Engineer: The target is a bacterial ankyrin repeat domain-containing protein, and the binder is a 125-residue nanobody.

Target sequence: MSKDLETAFHQEMLNVYHRAKKECRYNAIRFLEMVTDHGGLAAAKLLLASKHHPEGLTRLWEEGRLDISMEALLLKEPWCSLFSEEELRVARKRLDDLGYKGA

Starting nanobody: DVQLVESGGGLVQPGGSLRLSCAASGFTFSLNVMGWFRQAPGKEREFIGAILLENGPMYYAISERGRFTISRDNSKNTLYLQMNSLRPEDTAVYYCAAKRRSGSTSLRLEKYDYWGQGTLVTVSS

Structure prediction before any mutation:
């Protein structure tokens, strides 16, 4: 269960990068490097542990595309099961701090 | 084409509430974003919040701390701005704006295609 889910989450994290590049013309190369270096799940946990809003999150906000963010992704079923309540709270807070009211 | 008409502005005391309306008419199915901006004397026009019309997500300027709420009446093509706990620094001309479908949902000020004439809100005792 967790290995198959973790592998699927890795692909979804790559999809976050590709959508940001294709749909928002934002080449989040540092995000991509984190995902390829650590794997999707570990990269997400490292990015959530950062005390600063990721640079890419602000850019997605400007484009009205927070729906494709890492934070929006990991809050959805089944991905939320891979994270602690504290990690989920950080993701929700980042979106709330940007004034985002979506699923 | 699309026309936007704001209403509901006026004089209100500090601590009061006011609801602004933006009636959209014309070719409104071509729109993908509607939002509110304001411009105080001597300041640049600033974003208040917006709604993405197809899926319904809302984006708010974080500086308002939940005092302002955007809502929409789909049956009337009307966007609302509920403003609570008003302060003198909320005095401004409030503008409704809308974007045409373009494959982008950018919230940037320069990306809005249609603007209303504005409605003045004055918060003073």

Where is the site?

Analyst: It covers two stretches of the target, each running from helix into loop: R59 with W61 to D67, and D96 to A103. Numbering is sequential along each chain, with no antibody scheme. All structures and binding effects here are model predictions, untested by any assay.

Engineer: The starting nanobody is our working design. What does L52N+Y59Q+R108K do to it?

Analyst: It brings a large predicted loss. Originally, in the binder's CDR2 loop, L52 grazes target G64, while Y59 lies against target W61, G64, L66 and Y100. R108, in CDR3, forms salt bridges with target E62 and E63. The variant has no reliable pose, and this round cannot separate the three mutations.

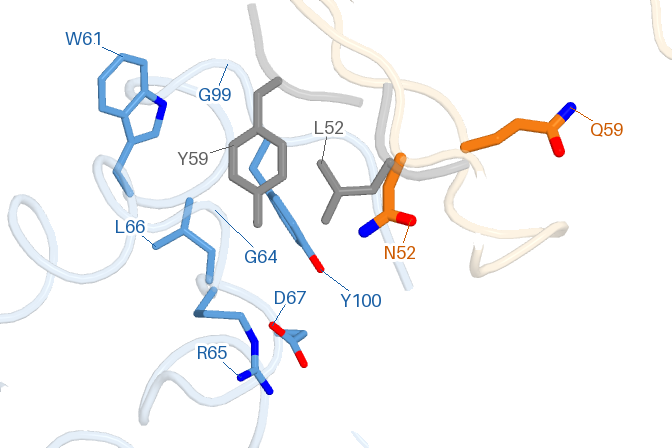
Y59Q and L52N on the earlier pose near target W61, G64 and Y100, with old side chains gray, new ones orange and target residues blue. In every panel, a dashed line is a polar contact in that particular model; the text follows the consensus of the predictions, so the two can differ.

Engineer: How about L52N+M58T+Y112F?

Analyst: It is predicted to bind far worse. Binder M58, in CDR2, normally rests against target K101 and shares a backbone hydrogen bond with it, whereas Y112, in CDR3, has no steady partner. The new contacts are uncertain, as is the mutation responsible.

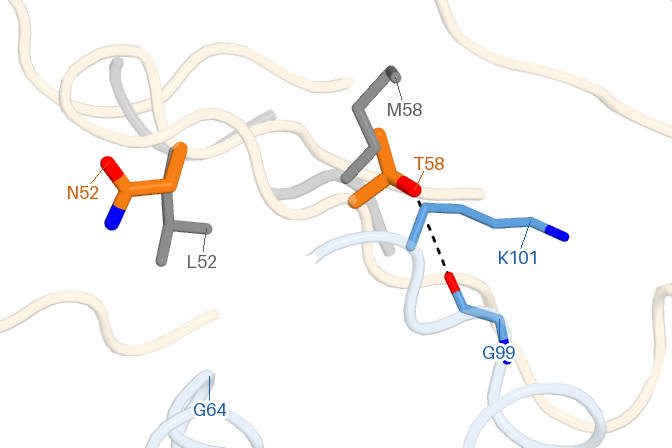
M58T and L52N beside target G64, G99 and K101.

Engineer: And F29S, in CDR1?

Analyst: That is a predicted loss. F29 makes no lasting target contact and the variant cannot be placed confidently, so contacts don't explain it. The phenylalanine may support the nanobody's own loop structure.

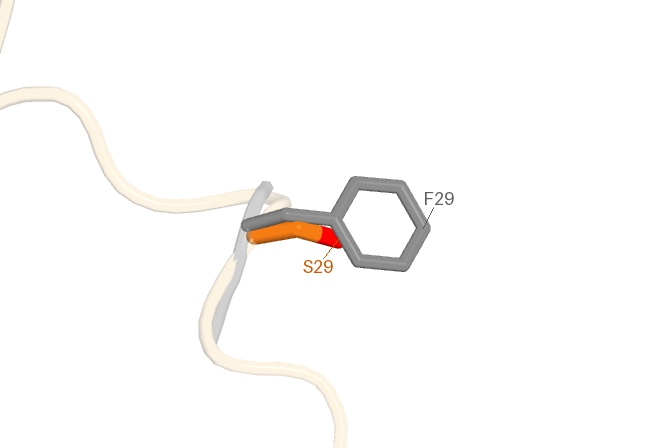
F29S on the earlier pose, with no target residue close enough to draw.

Engineer: What happens with Y59V alone?

Analyst: It is predicted to impair binding greatly. Besides packing, the tyrosine hydrogen-bonds to the backbone of target G64, R65 and L66. No dependable pose emerges with valine, which probably suffers from having neither the reach nor the hydroxyl.

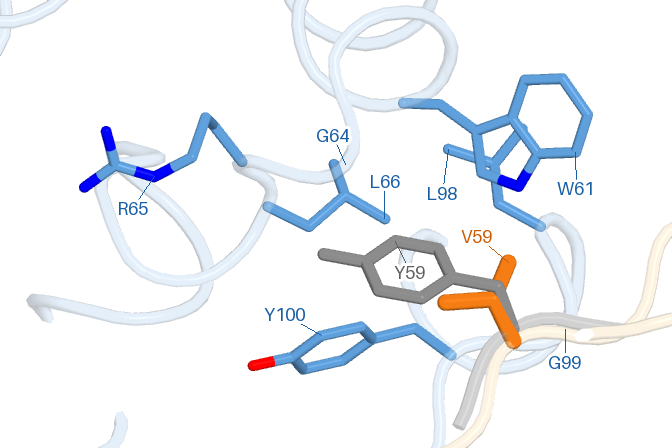
Y59V on the earlier pose among target W61, G64, L66 and Y100.

Engineer: What about Y59W+S106Q+R108Y?

Analyst: The predicted loss is large, leaving no trustworthy pose. Tryptophan lacks Y59's hydroxyl, and tyrosine lacks R108's charge. Glutamine replaces CDR3's S106, whose backbone bonds to that of target E63. Any of these could contribute.

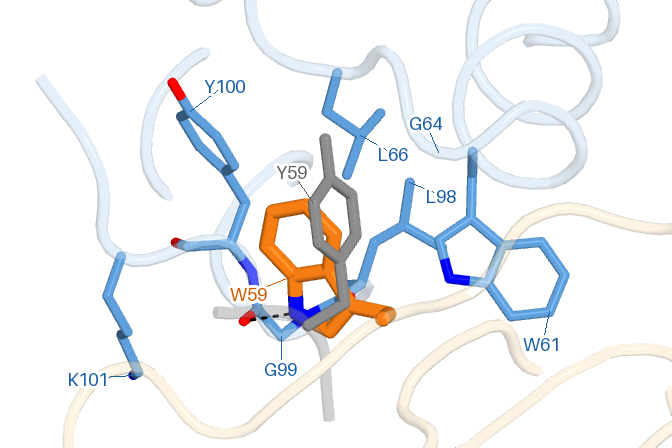
Y59W near target W61, G64, L66 and Y100.

Engineer: And G56Y+P57I+Y59W, all in CDR2?

Analyst: This variant is predicted to bind much worse. In the working design, G56 has no stable contact and P57 leans on target Y100. Replacing glycine and proline could reshape the loop carrying position 59, but the new geometry is unresolved, and tryptophan's own effect is not isolated.

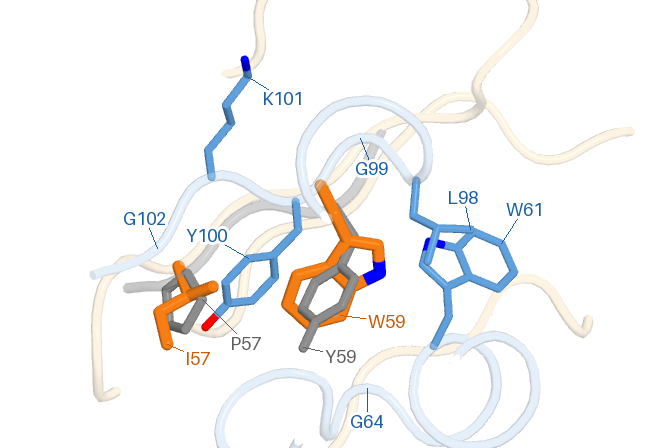
Y59W and P57I on the earlier pose near target W61, Y100 and K101.

Engineer: How does S106R fare?

Analyst: It gives a large predicted loss, with no settled pose. Arginine might seem suited to the nearby target glutamates, but serine's bond to target E63 runs through the backbone. I infer that a long side chain disturbs that close approach.

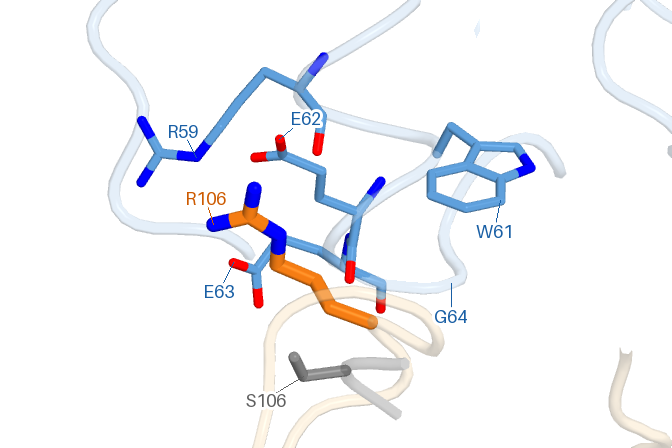
S106R on the earlier pose beside target R59, E62 and E63.

Engineer: What does Y59N do?

Analyst: Binding is predicted to be far worse, and the variant's placement is uncertain. Asparagine can form hydrogen bonds, but probably cannot reach the target backbone while filling the space between target W61 and Y100.

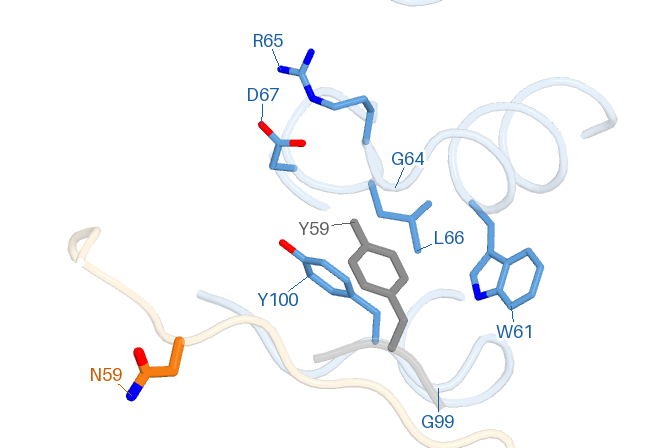
Y59N on the earlier pose among target W61, R65, L66 and Y100.

Engineer: And R108K by itself?

Analyst: That is predicted to impair binding severely. Lysine keeps the charge, yet yields no reliable pose. Arginine's broad guanidinium group may bridge target E62 and E63 in a way that a single amine cannot.

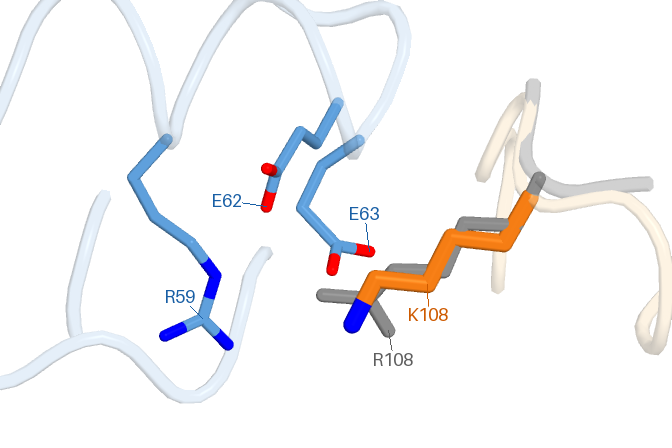
R108K with target R59, E62 and E63.

Engineer: What comes of L52E?

Analyst: A large predicted loss. Leucine only brushes target G64, and glutamate's contacts are unresolved, so contacts explain little. A negative charge may be unwelcome near this acidic stretch of the target.

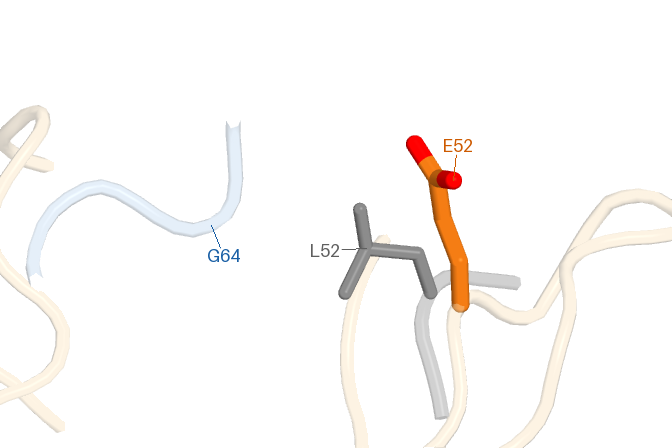
L52E on the earlier pose beside target G64.

Engineer: How about Y59A+L107N+R108K?

Analyst: It is predicted to bind far worse, with no convincing pose. L107, in CDR3, ordinarily sits against target G64 and pairs backbones with target E62. Alanine removes Y59's ring, and R108K is already costly alone, so L107N's share is unknown.

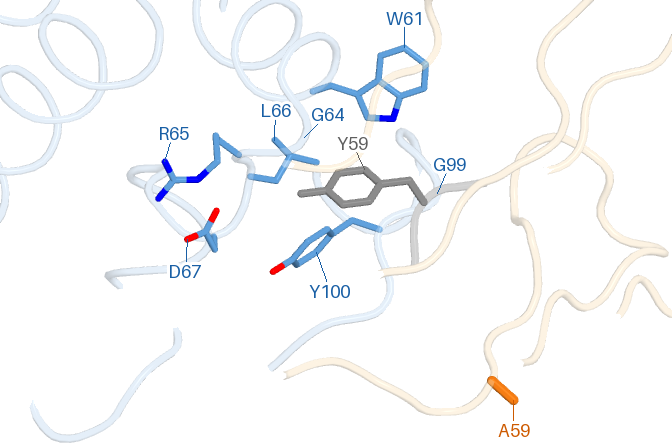
Y59A on the earlier pose near target W61, G64, L66 and Y100.

Engineer: And L107Y?

Analyst: The result is a large predicted loss. The bulkier ring may not fit where leucine meets target G64, straining the backbone bond to target E62, though there is no dependable structure to confirm that.

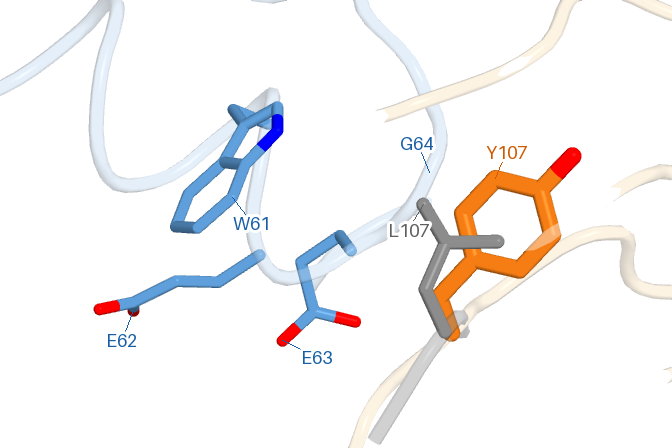
L107Y beside target W61, E62, E63 and G64.

Engineer: What does P57Q+T105S+S106R give?

Analyst: It is predicted to impair binding heavily. T105, in CDR3, hydrogen-bonds to the backbone of target E63 and G64, and P57 meets target Y100. Their replacements cannot be placed reliably. S106R alone could account for the loss, so the other two remain unjudged.

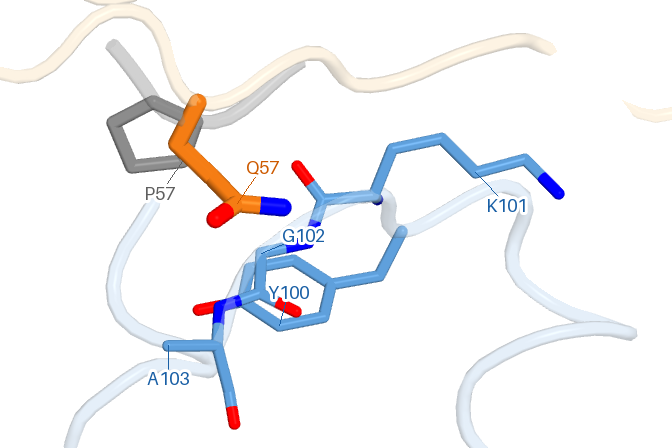
P57Q on the earlier pose near target Y100, K101, G102 and A103.

Engineer: What about P57A+M58I+L109E?

Analyst: That is a large predicted gain, and it becomes the working design. Alanine trades proline's packing against target Y100 for light touches along Y100 to A103. Isoleucine keeps the backbone bond to target K101 but loses the packing there, and binder I62 loses contact with target D97. Position 109, in CDR3, has no steady partner before or after.

These contacts don't explain the gain. Alanine may relax the loop, or glutamate may suit an exposed position better than leucine.

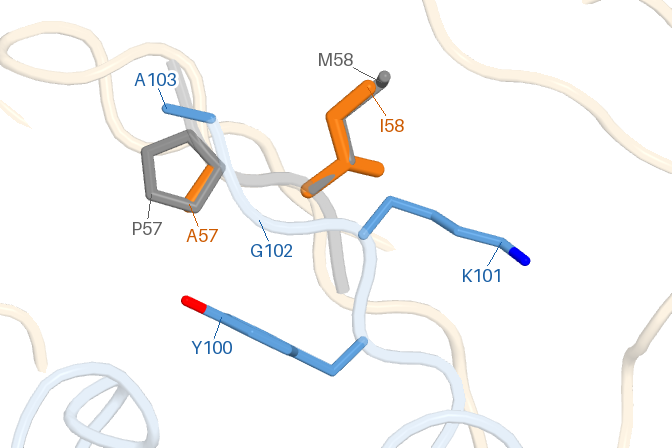
P57A and M58I beside target Y100, K101, G102 and A103.

Engineer: From that design, what does I58M do?

Analyst: It is predicted to improve binding and is carried forward. Methionine keeps the backbone bond and regains packing against target K101, perhaps because its flexible, unbranched chain can lie along the lysine. The previous gain therefore seems to come from P57A, L109E or both.

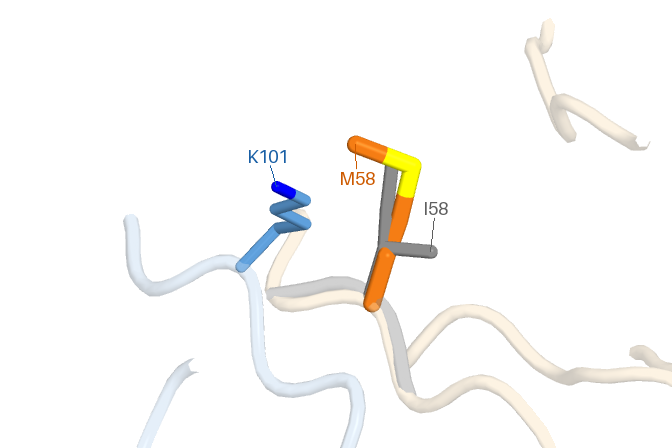
I58M beside target K101.

Engineer: And S106Y?

Analyst: Against the updated working design, it is predicted to bind much worse, with no clear pose. As with arginine, bulk here may disrupt the backbone pairing with target E63.

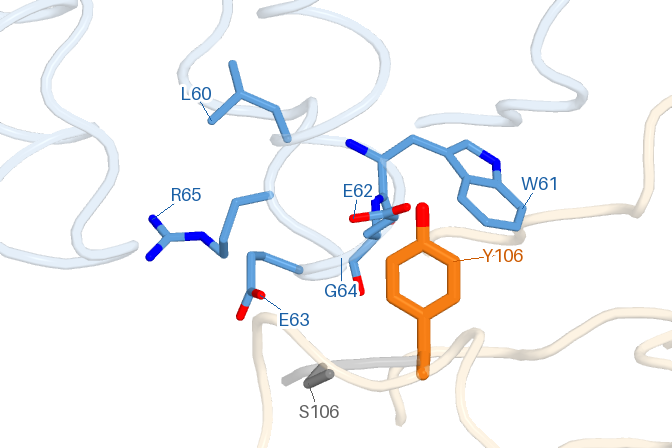
S106Y on the earlier pose near target E62, E63 and G64.

Engineer: How does L52K+R100G+E109L fare?

Analyst: It produces a large predicted loss. Where leucine only skimmed target G64, lysine bonds to that backbone and forms a salt bridge with target D67, but also approaches the positive target R65. Binder S106 loses its backbone bond to target E63. CDR3 positions 100 and 109 have no steady target contact in either form. Repulsion, a looser CDR3 or the reversal of L109E could each outweigh the added bonds.

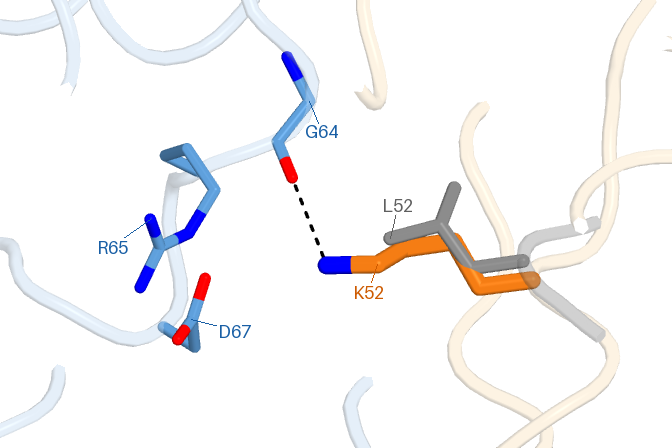
L52K with target G64, R65 and D67.

Engineer: Which design ranks best overall?

Analyst: The one from the I58M round, which differs from the start by P57A+L109E. It is predicted to bind far better than the start, with moderate confidence in the modelled interface.

Its sequence: DVQLVESGGGLVQPGGSLRLSCAASGFTFSLNVMGWFRQAPGKEREFIGAILLENGAMYYAISERGRFTISRDNSKNTLYLQMNSLRPEDTAVYYCAAKRRSGSTSLREEKYDYWGQGTLVTVSS

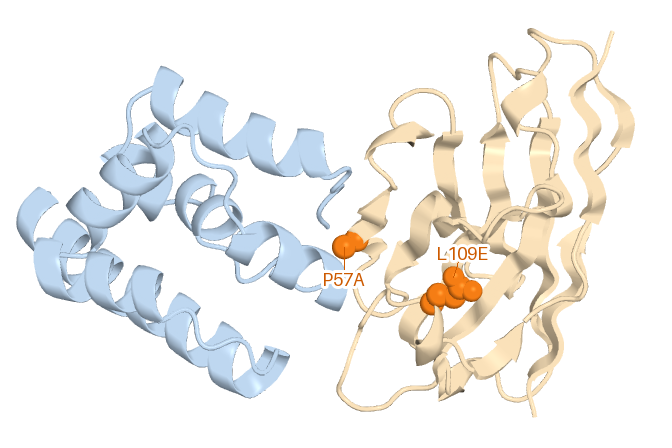
The final complex, with the target pale blue, the binder pale orange and the side chains changed by P57A+L109E as orange spheres.

Engineer: So what does this target want from a binder?

Analyst: The predictions favor close pairing with the target's backbone, supported by packing. At binder position 59 they favor tyrosine, which lies against target W61 and Y100 and bonds to the G64 to L66 backbone. Beside it, flexible M58 and aromatic Y60 pair with target K101 and G99. Around them, binder F47, I62 and N55 rest against target W61, L98 and A103 respectively, and the binder's R65 forms a salt bridge with target D97.

In CDR3, T105 to L107 hydrogen-bond along target E62 to G64. The preference is for a small serine at 106, leucine at 107, and arginine at 108 to meet the two glutamates. Binder A57 and E109 are best kept together, since their contributions are not separated.

The predictions argue against shrinking binder Y59, enlarging S106 or L107, replacing R108 with lysine, putting glutamate at 52, or swapping F29 for serine.